The target is a carboxypeptidase regulatory-like domain-containing protein from a Flavobacteriales bacterium, and the stretch used here may be only one domain of it. The binder is a nanobody, numbered sequentially along the chain shown rather than by an antibody scheme.

Target sequence: MHRPRSYMYAFLVMLSCITVLSGCYKEKPTKAAITVVDVNNKPVADATVRLYCNTTNCIVDVTEQTGSDGTANFDFKNNTEYMLFIEAYKGALKSSPNNYISLQERKTGSLTVMIK

Starting binder sequence: QVQLVETGGGLVQAGGSLRLSCAASGNISSIRAMGWFRQAPGKQRELVAAILRKGNTLYADSVKGRFTISRDNTKGSVYLQMNSLKPEDTAVYYCAAFVRTDYGFEAEYWGRGTQVTVSS

Co-folded model of the target and the binder:
Amino acid sequence: MHRPRSYMYAFLVMLSCITVLSGCYKEKPTKAAITVVDVNNKPVADATVRLYCNTTNCIVDVTEQTGSDGTANFDFKNNTEYMLFIEAYKGALKSSPNNYISLQERKTGSLTVMIK
Amino acid sequence: QVQLVETGGGLVQAGGSLRLSCAASGNISSIRAMGWFRQAPGKQRELVAAILRKGNTLYADSVKGRFTISRDNTKGSVYLQMNSLKPEDTAVYYCAAFVRTDYGFEAEYWGRGTQVTVSS
Repeated sequence: MHRPRSYMYAFLVMLSCITVLSGCYKEKPTKAAITVVDVNNKPVADATVRLYCNTTNCIVDVTEQTGSDGTANFDFKNNTEYMLFIEAYKGALKSSPNNYISLQERKTGSLTVMIK
Repeated sequence: QVQLVETGGGLVQAGGSLRLSCAASGNISSIRAMGWFRQAPGKQRELVAAILRKGNTLYADSVKGRFTISRDNTKGSVYLQMNSLKPEDTAVYYCAAFVRTDYGFEAEYWGRGTQVTVSS
């Protein structure tokens, strides 16, 4: 019984890889992850983040709250490209105007914005 | 490489109009979007308007309804029609070309800029 465990692990690992590969053919949505920080570069929870374009050719106006890590996550149902303005605020603290993000279809775009 | 050349800037009275043009040359097939930025003295550069290859448009709130971005389908040219100009529109206007990155597409190529001055 020099290698009985080696054969069992190799078989189970191959079987796990096969099942994982079989389950992974779903199309990825377009997503955004916006992190809000303060003037000390610390994450800000419970901040409001708005992504919008506000034209006849791009009707997006969506809002999410940041979690404990300071990140607001957006999952777009229409899996396409976007260019969107970002507005972030908490109380009287707000981001500089005219922050924007560009998003590729099927990918997650990320940006950090500061409120002050 | 992509080269961008802006034309059409100048001096105009408040309430007037200007049309900016931006001609792109070089590897224009790599361009995902084109846009106009502006920078007034002592201010940060800001996005004014953009048009995606698929035709989606974006306008800053301060210019919506007054400015119109358009694209020549046969060329890599983009235009900004600026109507009802105000003194606060005074800035250097830059054309930019957005190319694909790992995270999206970013303004990698810039023109030298064209001055727009709106007098009262």

The site is a sheet edge with loops around it. Target strands supply Arg50, Tyr52, Tyr82, Met83, Phe85, Glu87, Tyr100 to Leu103 and Gly109 to Leu111; target loops supply Cys53 to Thr55, Asn57, Cys58, Thr80, Glu81, Ser96 to Asn98, Gln104 and Glu105. So there is a greasy, partly aromatic middle (Met83, Phe85, Tyr100), an acidic patch (Glu81, Glu105) and plenty of exposed backbone.

The starting binder covers the middle with Phe37, Leu47, Ala50, Leu52, Leu58, Phe98 and Phe105. Its Arg32 and Lys54 form salt bridges with target Glu81 and Glu105. The structures and binding outcomes in these notes were computed, not measured.

Round 1 pairs two changes, Arg32Tyr in CDR1 and Tyr103Phe in CDR3. Arg32 holds a salt bridge with target Glu81, while Tyr103 only grazes the target around Ser102, Gln104, Thr108 and Gly109. Our calculations indicate that the pair strongly disfavors complex formation with the target. Tyr32 keeps a hydrogen bond to Glu81 but has no charge to offer it, which may be the main cost. Phe103 still makes only glancing contact. The starting binder remains the best design so far.

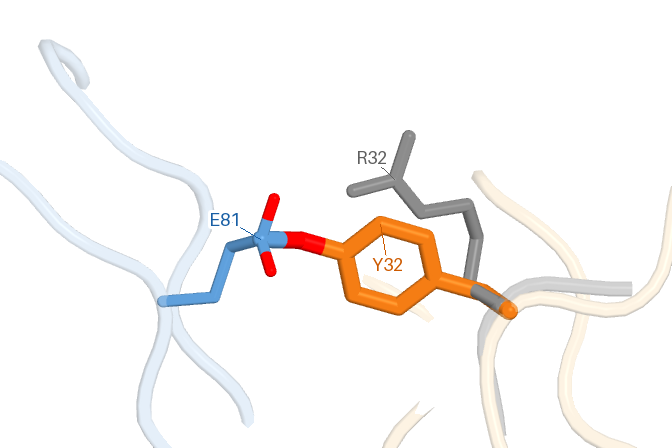
Binder change Arg32Tyr beside target Glu81, with the old side chain in gray, the new one in orange and the target residue in blue. Each close-up shows one of several predicted models, with close polar atoms joined by dashes; some don't hold up in repeat predictions, and the text doesn't count them.

Round 2 pairs Tyr59Thr in CDR2 with Tyr103Gly in CDR3. Tyr59 rests against target Thr55; Tyr103 has the same loose contacts as before. If both changes are engineered into this binder, the target is predicted to find it a tighter partner. Thr59 now lightly meets Thr55 and Phe85, and Gly103 still skims the same four residues. The contacts explain little of the gain; perhaps neither bulky ring was earning its space. Both changes are carried forward.

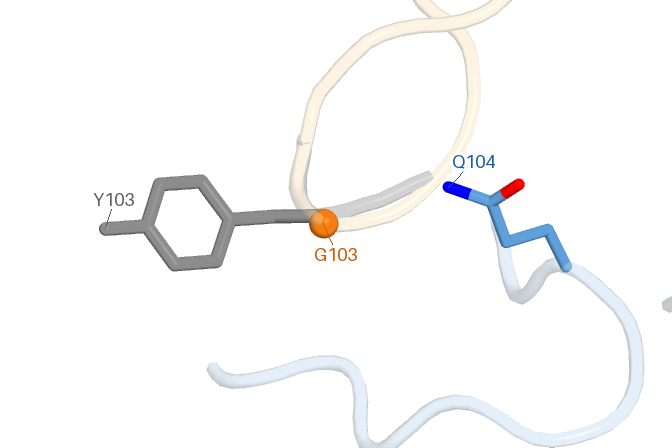
Binder change Tyr103Gly, with target Gln104.

Round 3 tries Leu52Pro in CDR2 with Gly103Leu in CDR3. Leu52 lies across target Glu81, Tyr82 and Met83, while Gly103 has only slight contact. Predicted binding for the pair vs. the best design so far: much weaker. Pro52 keeps Met83 alone, and Leu103 just brushes Ser110. Nearby, Lys54 gains contact with Glu81, and Asn56 reaches Cys58 and the backbone of Met83, yet the prediction still falls. The lost greasy surface at 52 is a plausible cause, though the changes are not separated. Neither is kept.

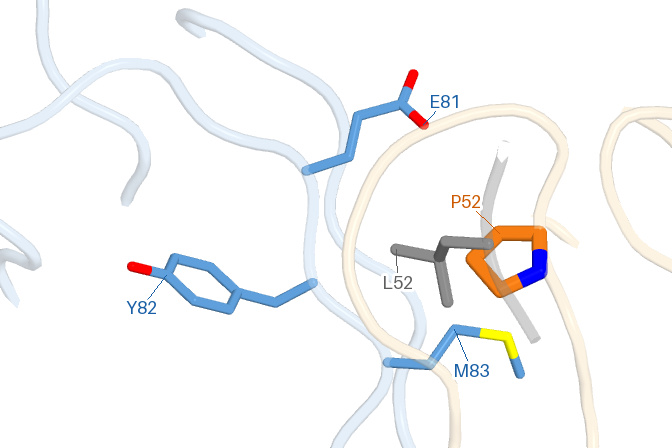
Binder change Leu52Pro, with target Glu81, Tyr82 and Met83.

Round 4 makes one change, Phe105Arg in CDR3. Phe105 covers target Glu81, Met83 and Ser102, and its backbone hydrogen-bonds to Ser102. Phe105Arg is computed against the best design so far, and the predicted outcome is strongly negative for binding. Arg105 loses all of those contacts and only skims Gln104 and Ser110. A charged chain is probably a poor stand-in for a greasy ring beside Met83. The change is dropped.

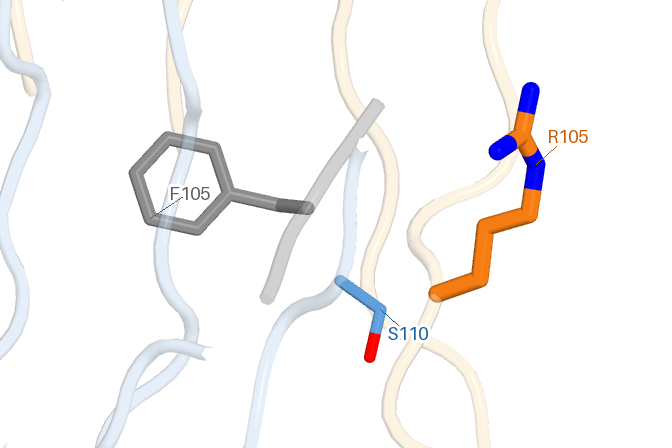
Binder change Phe105Arg near target Ser110, with the old binder laid onto the new pose.

Round 5 is Leu58Ser in CDR2. Leu58 sits against target Cys53, Met83, Leu84 and Phe85. Our calculations indicate that Leu58Ser favors complex formation with the target. Ser58 stays against Cys53 and Phe85, and its side chain hydrogen-bonds to the backbone of Met83. Some bonds elsewhere disappear, including Asp61 to Tyr52 and Lys64 to Asn54. The likely benefit is a small hydroxyl that can meet polar backbone, which leucine cannot do. Ser58 joins the best design so far.

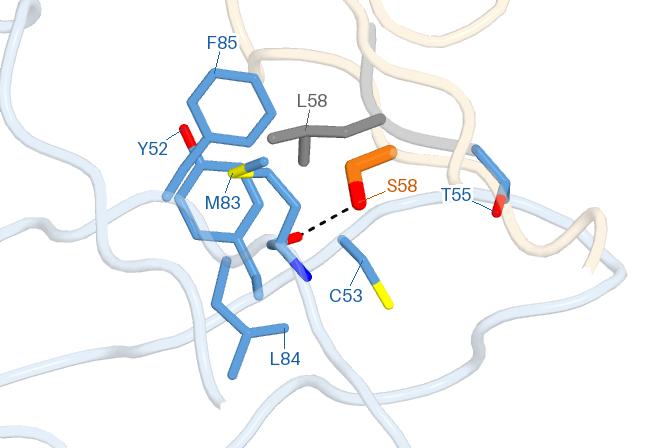
Binder change Leu58Ser, with target Tyr52, Cys53, Thr55, Met83, Leu84 and Phe85.

Round 6 is Gly103Asn in CDR3. Gly103 lightly touches target Ser102 and Gln104. If Gly103Asn is engineered into this binder, the target is predicted to find it an essentially unchanged partner. Asn103 makes the same light contacts, so its added polar group seems to find no firm partner. Gly103 stays.

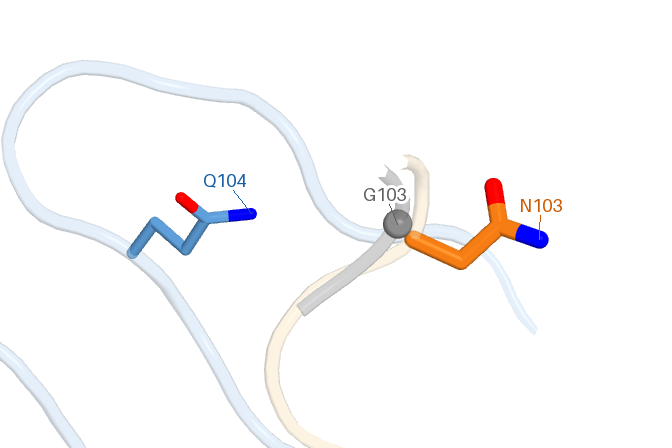
Binder change Gly103Asn, with target Gln104.

Round 7 returns to position 52 in CDR2 with Leu52Tyr alone. Leu52 again spans target Glu81, Tyr82 and Met83. Predicted binding, Leu52Tyr vs. the best design so far: much weaker. The model does not settle on a trustworthy arrangement, so the new contacts can't be read. Tyrosine's larger, more polar side chain may simply not fit where leucine does. Leu52 stays.

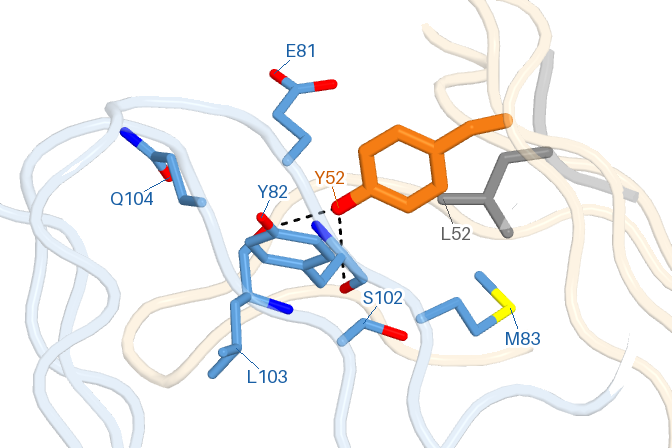
Binder change Leu52Tyr, with target Glu81, Tyr82, Met83, Ser102, Leu103 and Gln104.

Round 8 combines Ser58Val in CDR2 with Gly103Pro in CDR3. Ser58 touches target Cys53 and Phe85 and bonds to the backbone of Met83; Gly103 makes only light contact. The pair is computed against the best design so far, and the predicted outcome is negative for binding. Val58 touches Cys53, Met83 and Phe85 but cannot replace the serine's hydrogen bond, a likely part of the cost. Pro103 actually gains contacts, with Gln104, Lys107 and Thr108, while Ala50 and Leu52 both lose Met83. More contacts at 103 do not rescue the pair, and neither change is kept.

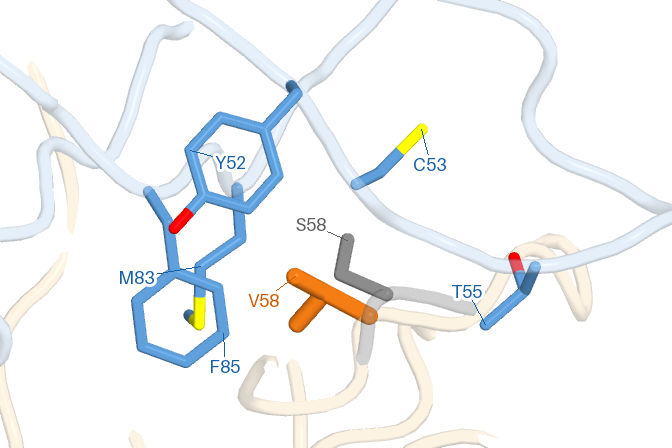
Binder change Ser58Val, with target Tyr52, Cys53, Thr55, Met83 and Phe85.

Round 9 makes two CDR3 changes, Phe98Tyr and Arg100Lys. Phe98 lies against target Met83 and Tyr100; Arg100 hydrogen-bonds to Gln104. Our calculations indicate that the pair strongly disfavors complex formation with the target. No reliable pose emerges, so the contacts are silent on why. One possibility is that tyrosine's extra hydroxyl is unwelcome in a greasy spot. Phe98 and Arg100 stay.

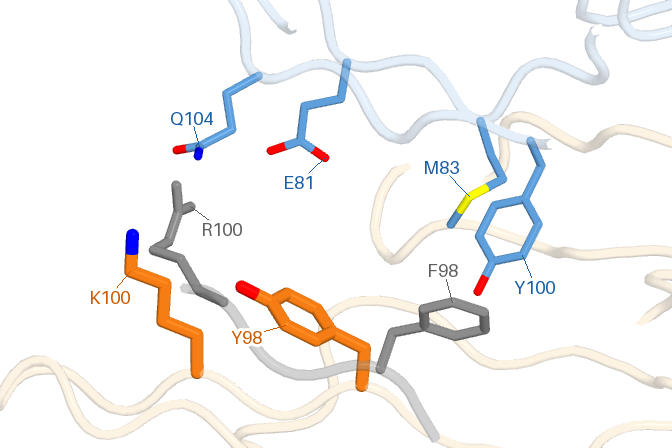
Binder changes Phe98Tyr and Arg100Lys laid onto the earlier design's pose, with target Glu81, Met83, Tyr100 and Gln104.

Round 10 makes two CDR2 changes, Ala50Ile and Thr57Arg. Ala50 touches target Met83. Thr57 touches Thr55 and hydrogen-bonds to Thr55 and Asn57 through both backbone and side chain. If the two changes are engineered into this binder, the target is predicted to find it a much looser partner. Ile50 still meets Met83, and Arg57 keeps its backbone bonds but loses those of its side chain. That loss may contribute, though it looks small for so large a drop. Both changes are dropped.

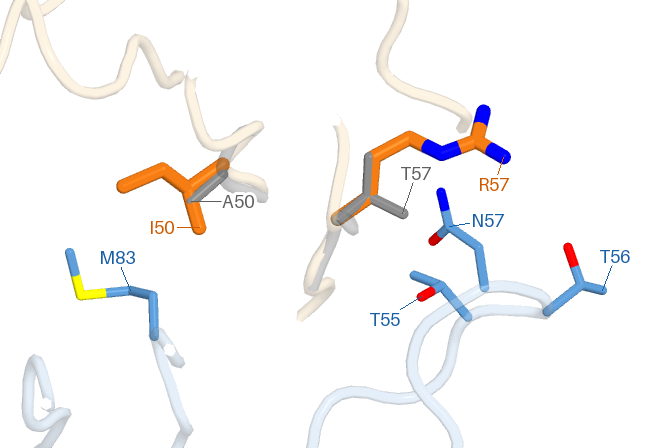
Binder changes Thr57Arg and Ala50Ile, with target Thr55, Thr56, Asn57 and Met83.

Round 11 pairs Phe98Val with Thr101Ser, both in CDR3. Phe98 covers target Met83 and Tyr100; Thr101 offers a backbone hydrogen bond to Gln104. Predicted binding for the pair vs. the best design so far: much weaker. Again the modelled pose is too uncertain to read. Valine is smaller than phenylalanine and has no ring, so it probably covers less of the greasy patch. The best design so far is unchanged.

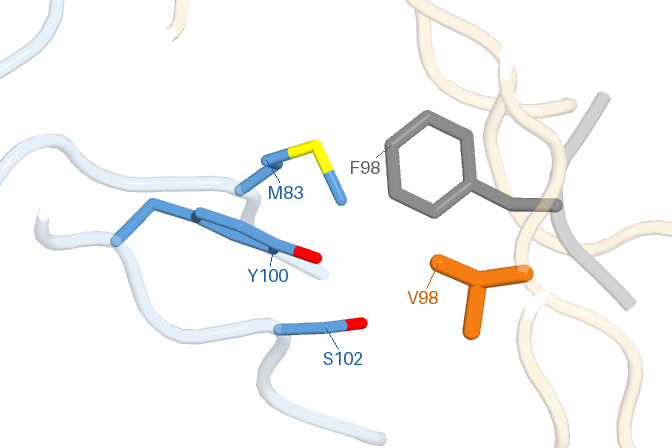
Binder change Phe98Val, with target Met83, Tyr100 and Ser102.

Round 12 changes two CDR2 neighbours, Ser58Gln and Thr59Tyr. Ser58 has its contacts with target Cys53 and Phe85 and its bond to the Met83 backbone. Thr59 pairs backbone to backbone with Cys53, also hydrogen-bonds to Asn54, and touches Thr55. The pair is computed against the best design so far, and the predicted outcome is strongly negative for binding. The pose is unreliable, so no contact can be blamed. Both new side chains are larger, and crowding is a fair guess. Ser58 and Thr59 stay.

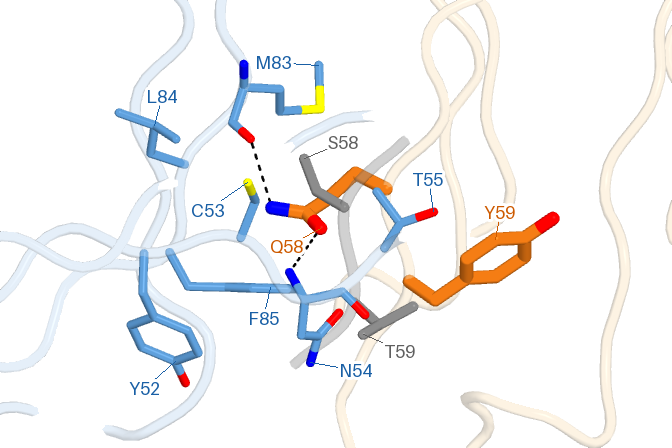
Binder changes Ser58Gln and Thr59Tyr, with target Tyr52, Cys53, Asn54, Thr55, Met83, Leu84 and Phe85.

Round 13 joins Lys54Arg in CDR2 to Arg100Ser in CDR3. Lys54 holds a salt bridge with target Glu105; Arg100 hydrogen-bonds to Gln104. Our calculations indicate that the pair is about neutral toward complex formation with the target. Arg54 keeps the salt bridge and also lies against Glu81. Ser100 has no lasting contact, though Gly104's backbone now bonds to Gln104. Keeping the positive charge at 54 probably helps hold the balance. Neither change is carried forward.

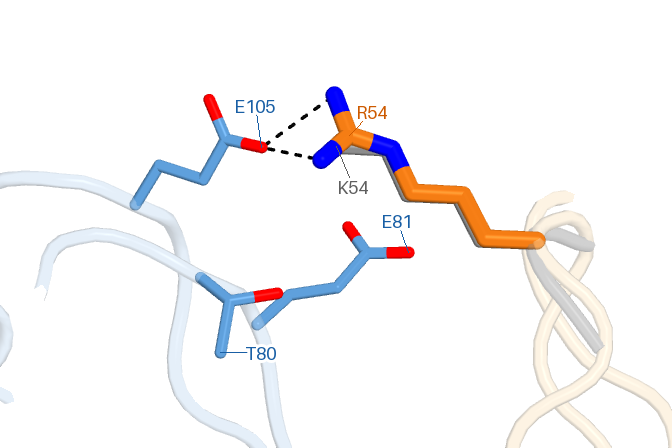
Binder change Lys54Arg, with target Thr80, Glu81 and Glu105.

Round 14 combines Asn56Arg in CDR2 with Thr101Leu in CDR3. The side chain of Asn56 hydrogen-bonds to the backbone of target Glu81; the backbone of Thr101 bonds to Gln104. If both changes are engineered into this binder, the target is predicted to find it a tighter partner. Arg56 bonds to Thr80 and to the backbone of Asn57 and Glu81, and also lies against Cys58 and Tyr82. Leu101 meets Glu81 and Ser102, while the backbones of Asp102 and Gly103 now bond to Ser102. In exchange, Arg100 loses Gln104, and Phe105 loses Glu81 and its Ser102 bond. The long, polar arginine plausibly helps by reaching several partners, but the pair shares the credit. Both changes are carried forward.

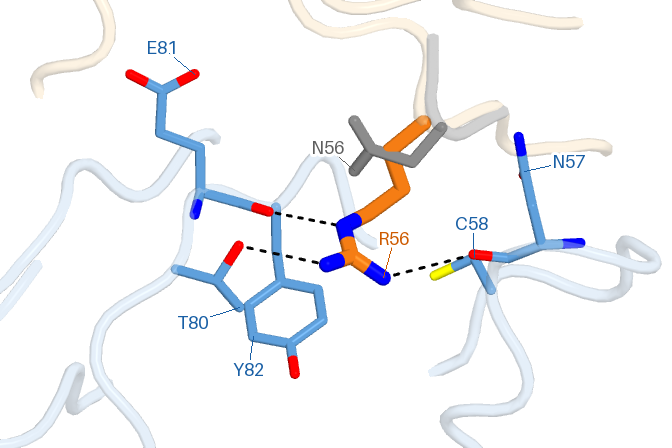
Binder change Asn56Arg, with target Asn57, Cys58, Thr80, Glu81 and Tyr82.

Round 15 tries Thr59Trp in CDR2 with Asp102Tyr in CDR3. Thr59 uses its backbone to bond with target Cys53 and Asn54; Asp102 uses its backbone to bond with Ser102. Predicted binding for the pair vs. the best design so far: weaker. Trp59 keeps those bonds and adds contact with Asn54 and Thr55, so the contacts at 59 do not explain the drop. Tyr102 rests on Lys107 but gives up Ser102, which may be part of the cost. Both changes are dropped.

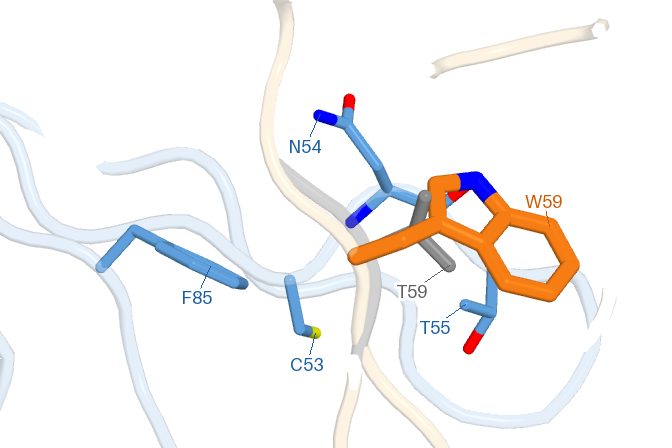
Binder change Thr59Trp, with target Cys53, Asn54, Thr55 and Phe85.

Round 16 pairs Ser58Lys in CDR2 with Phe98Trp in CDR3. Ser58 still touches target Cys53 and Phe85 and bonds to the Met83 backbone; Phe98 still covers Met83 and Tyr100. The pair is computed against the best design so far, and the predicted outcome is strongly negative for binding. No dependable pose is found. Both replacements are bulkier, so a poor fit is likely but unproven. Neither is kept.

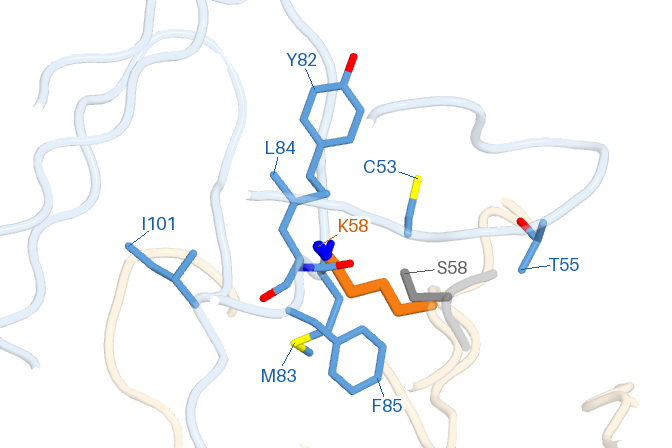
Binder change Ser58Lys laid onto the earlier design's pose, with target Cys53, Thr55, Tyr82, Met83, Leu84, Phe85 and Ile101.

The overall best is therefore the design from round 14, carrying Asn56Arg, Leu58Ser, Tyr59Thr, Thr101Leu and Tyr103Gly. It is predicted to bind far better than the starting binder, and its modelled interface is confident.

Final binder sequence: QVQLVETGGGLVQAGGSLRLSCAASGNISSIRAMGWFRQAPGKQRELVAAILRKGRTSTADSVKGRFTISRDNTKGSVYLQMNSLKPEDTAVYYCAAFVRLDGGFEAEYWGRGTQVTVSS

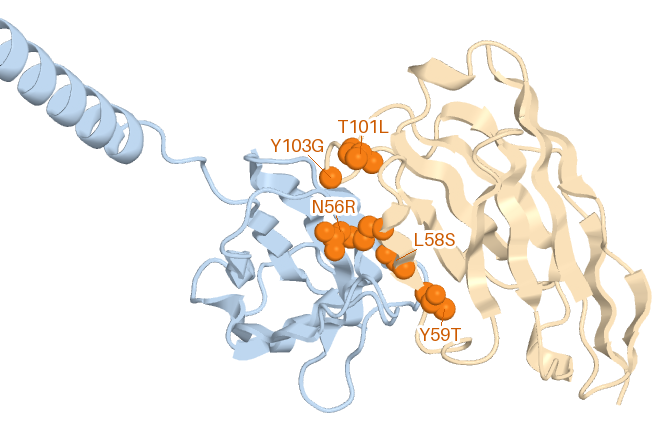
The whole final complex, target in pale blue and binder in pale orange, with the side chains that differ from the start shown as orange spheres.

What does this target want from a binder? The predictions favor a greasy centre: Leu52 over target Glu81, Tyr82 and Met83, and Phe98 over Met83 and Tyr100. At 52, proline and tyrosine both fare much worse, the tyrosine on its own. At 98, tyrosine, valine and tryptophan all sit in much weaker designs, though always alongside another change. Phe105 also resists arginine, tested alone before the later changes.

Around that centre, the predictions favor small, polar side chains in CDR2. Serine at 58 is predicted to beat leucine in a test of that change alone, and valine, glutamine and lysine all sit in losing pairs. Threonine at 59 appears in a winning pair, while tyrosine and tryptophan there appear in losing ones. Thr57 is best left alone, with the caution that its arginine came together with Ala50Ile.

Positive charge suits the acidic patch: lysine or arginine at 54 can face target Glu105. Arg32 seems worth keeping too, though its loss was tested only with a second change. At 56, a long arginine that reaches Thr80 and the backbone of Asn57 and Glu81 looks promising, as does leucine at 101, but the two share their credit. Position 103 needs no large side chain: glycine and asparagine are predicted to be equivalent, and the added contacts of proline bring no visible benefit. What the predictions advise avoiding, then, is bulk at 58 and 59, charge in place of Phe105, and any trade of Leu52 or Phe98 for the alternatives tried here.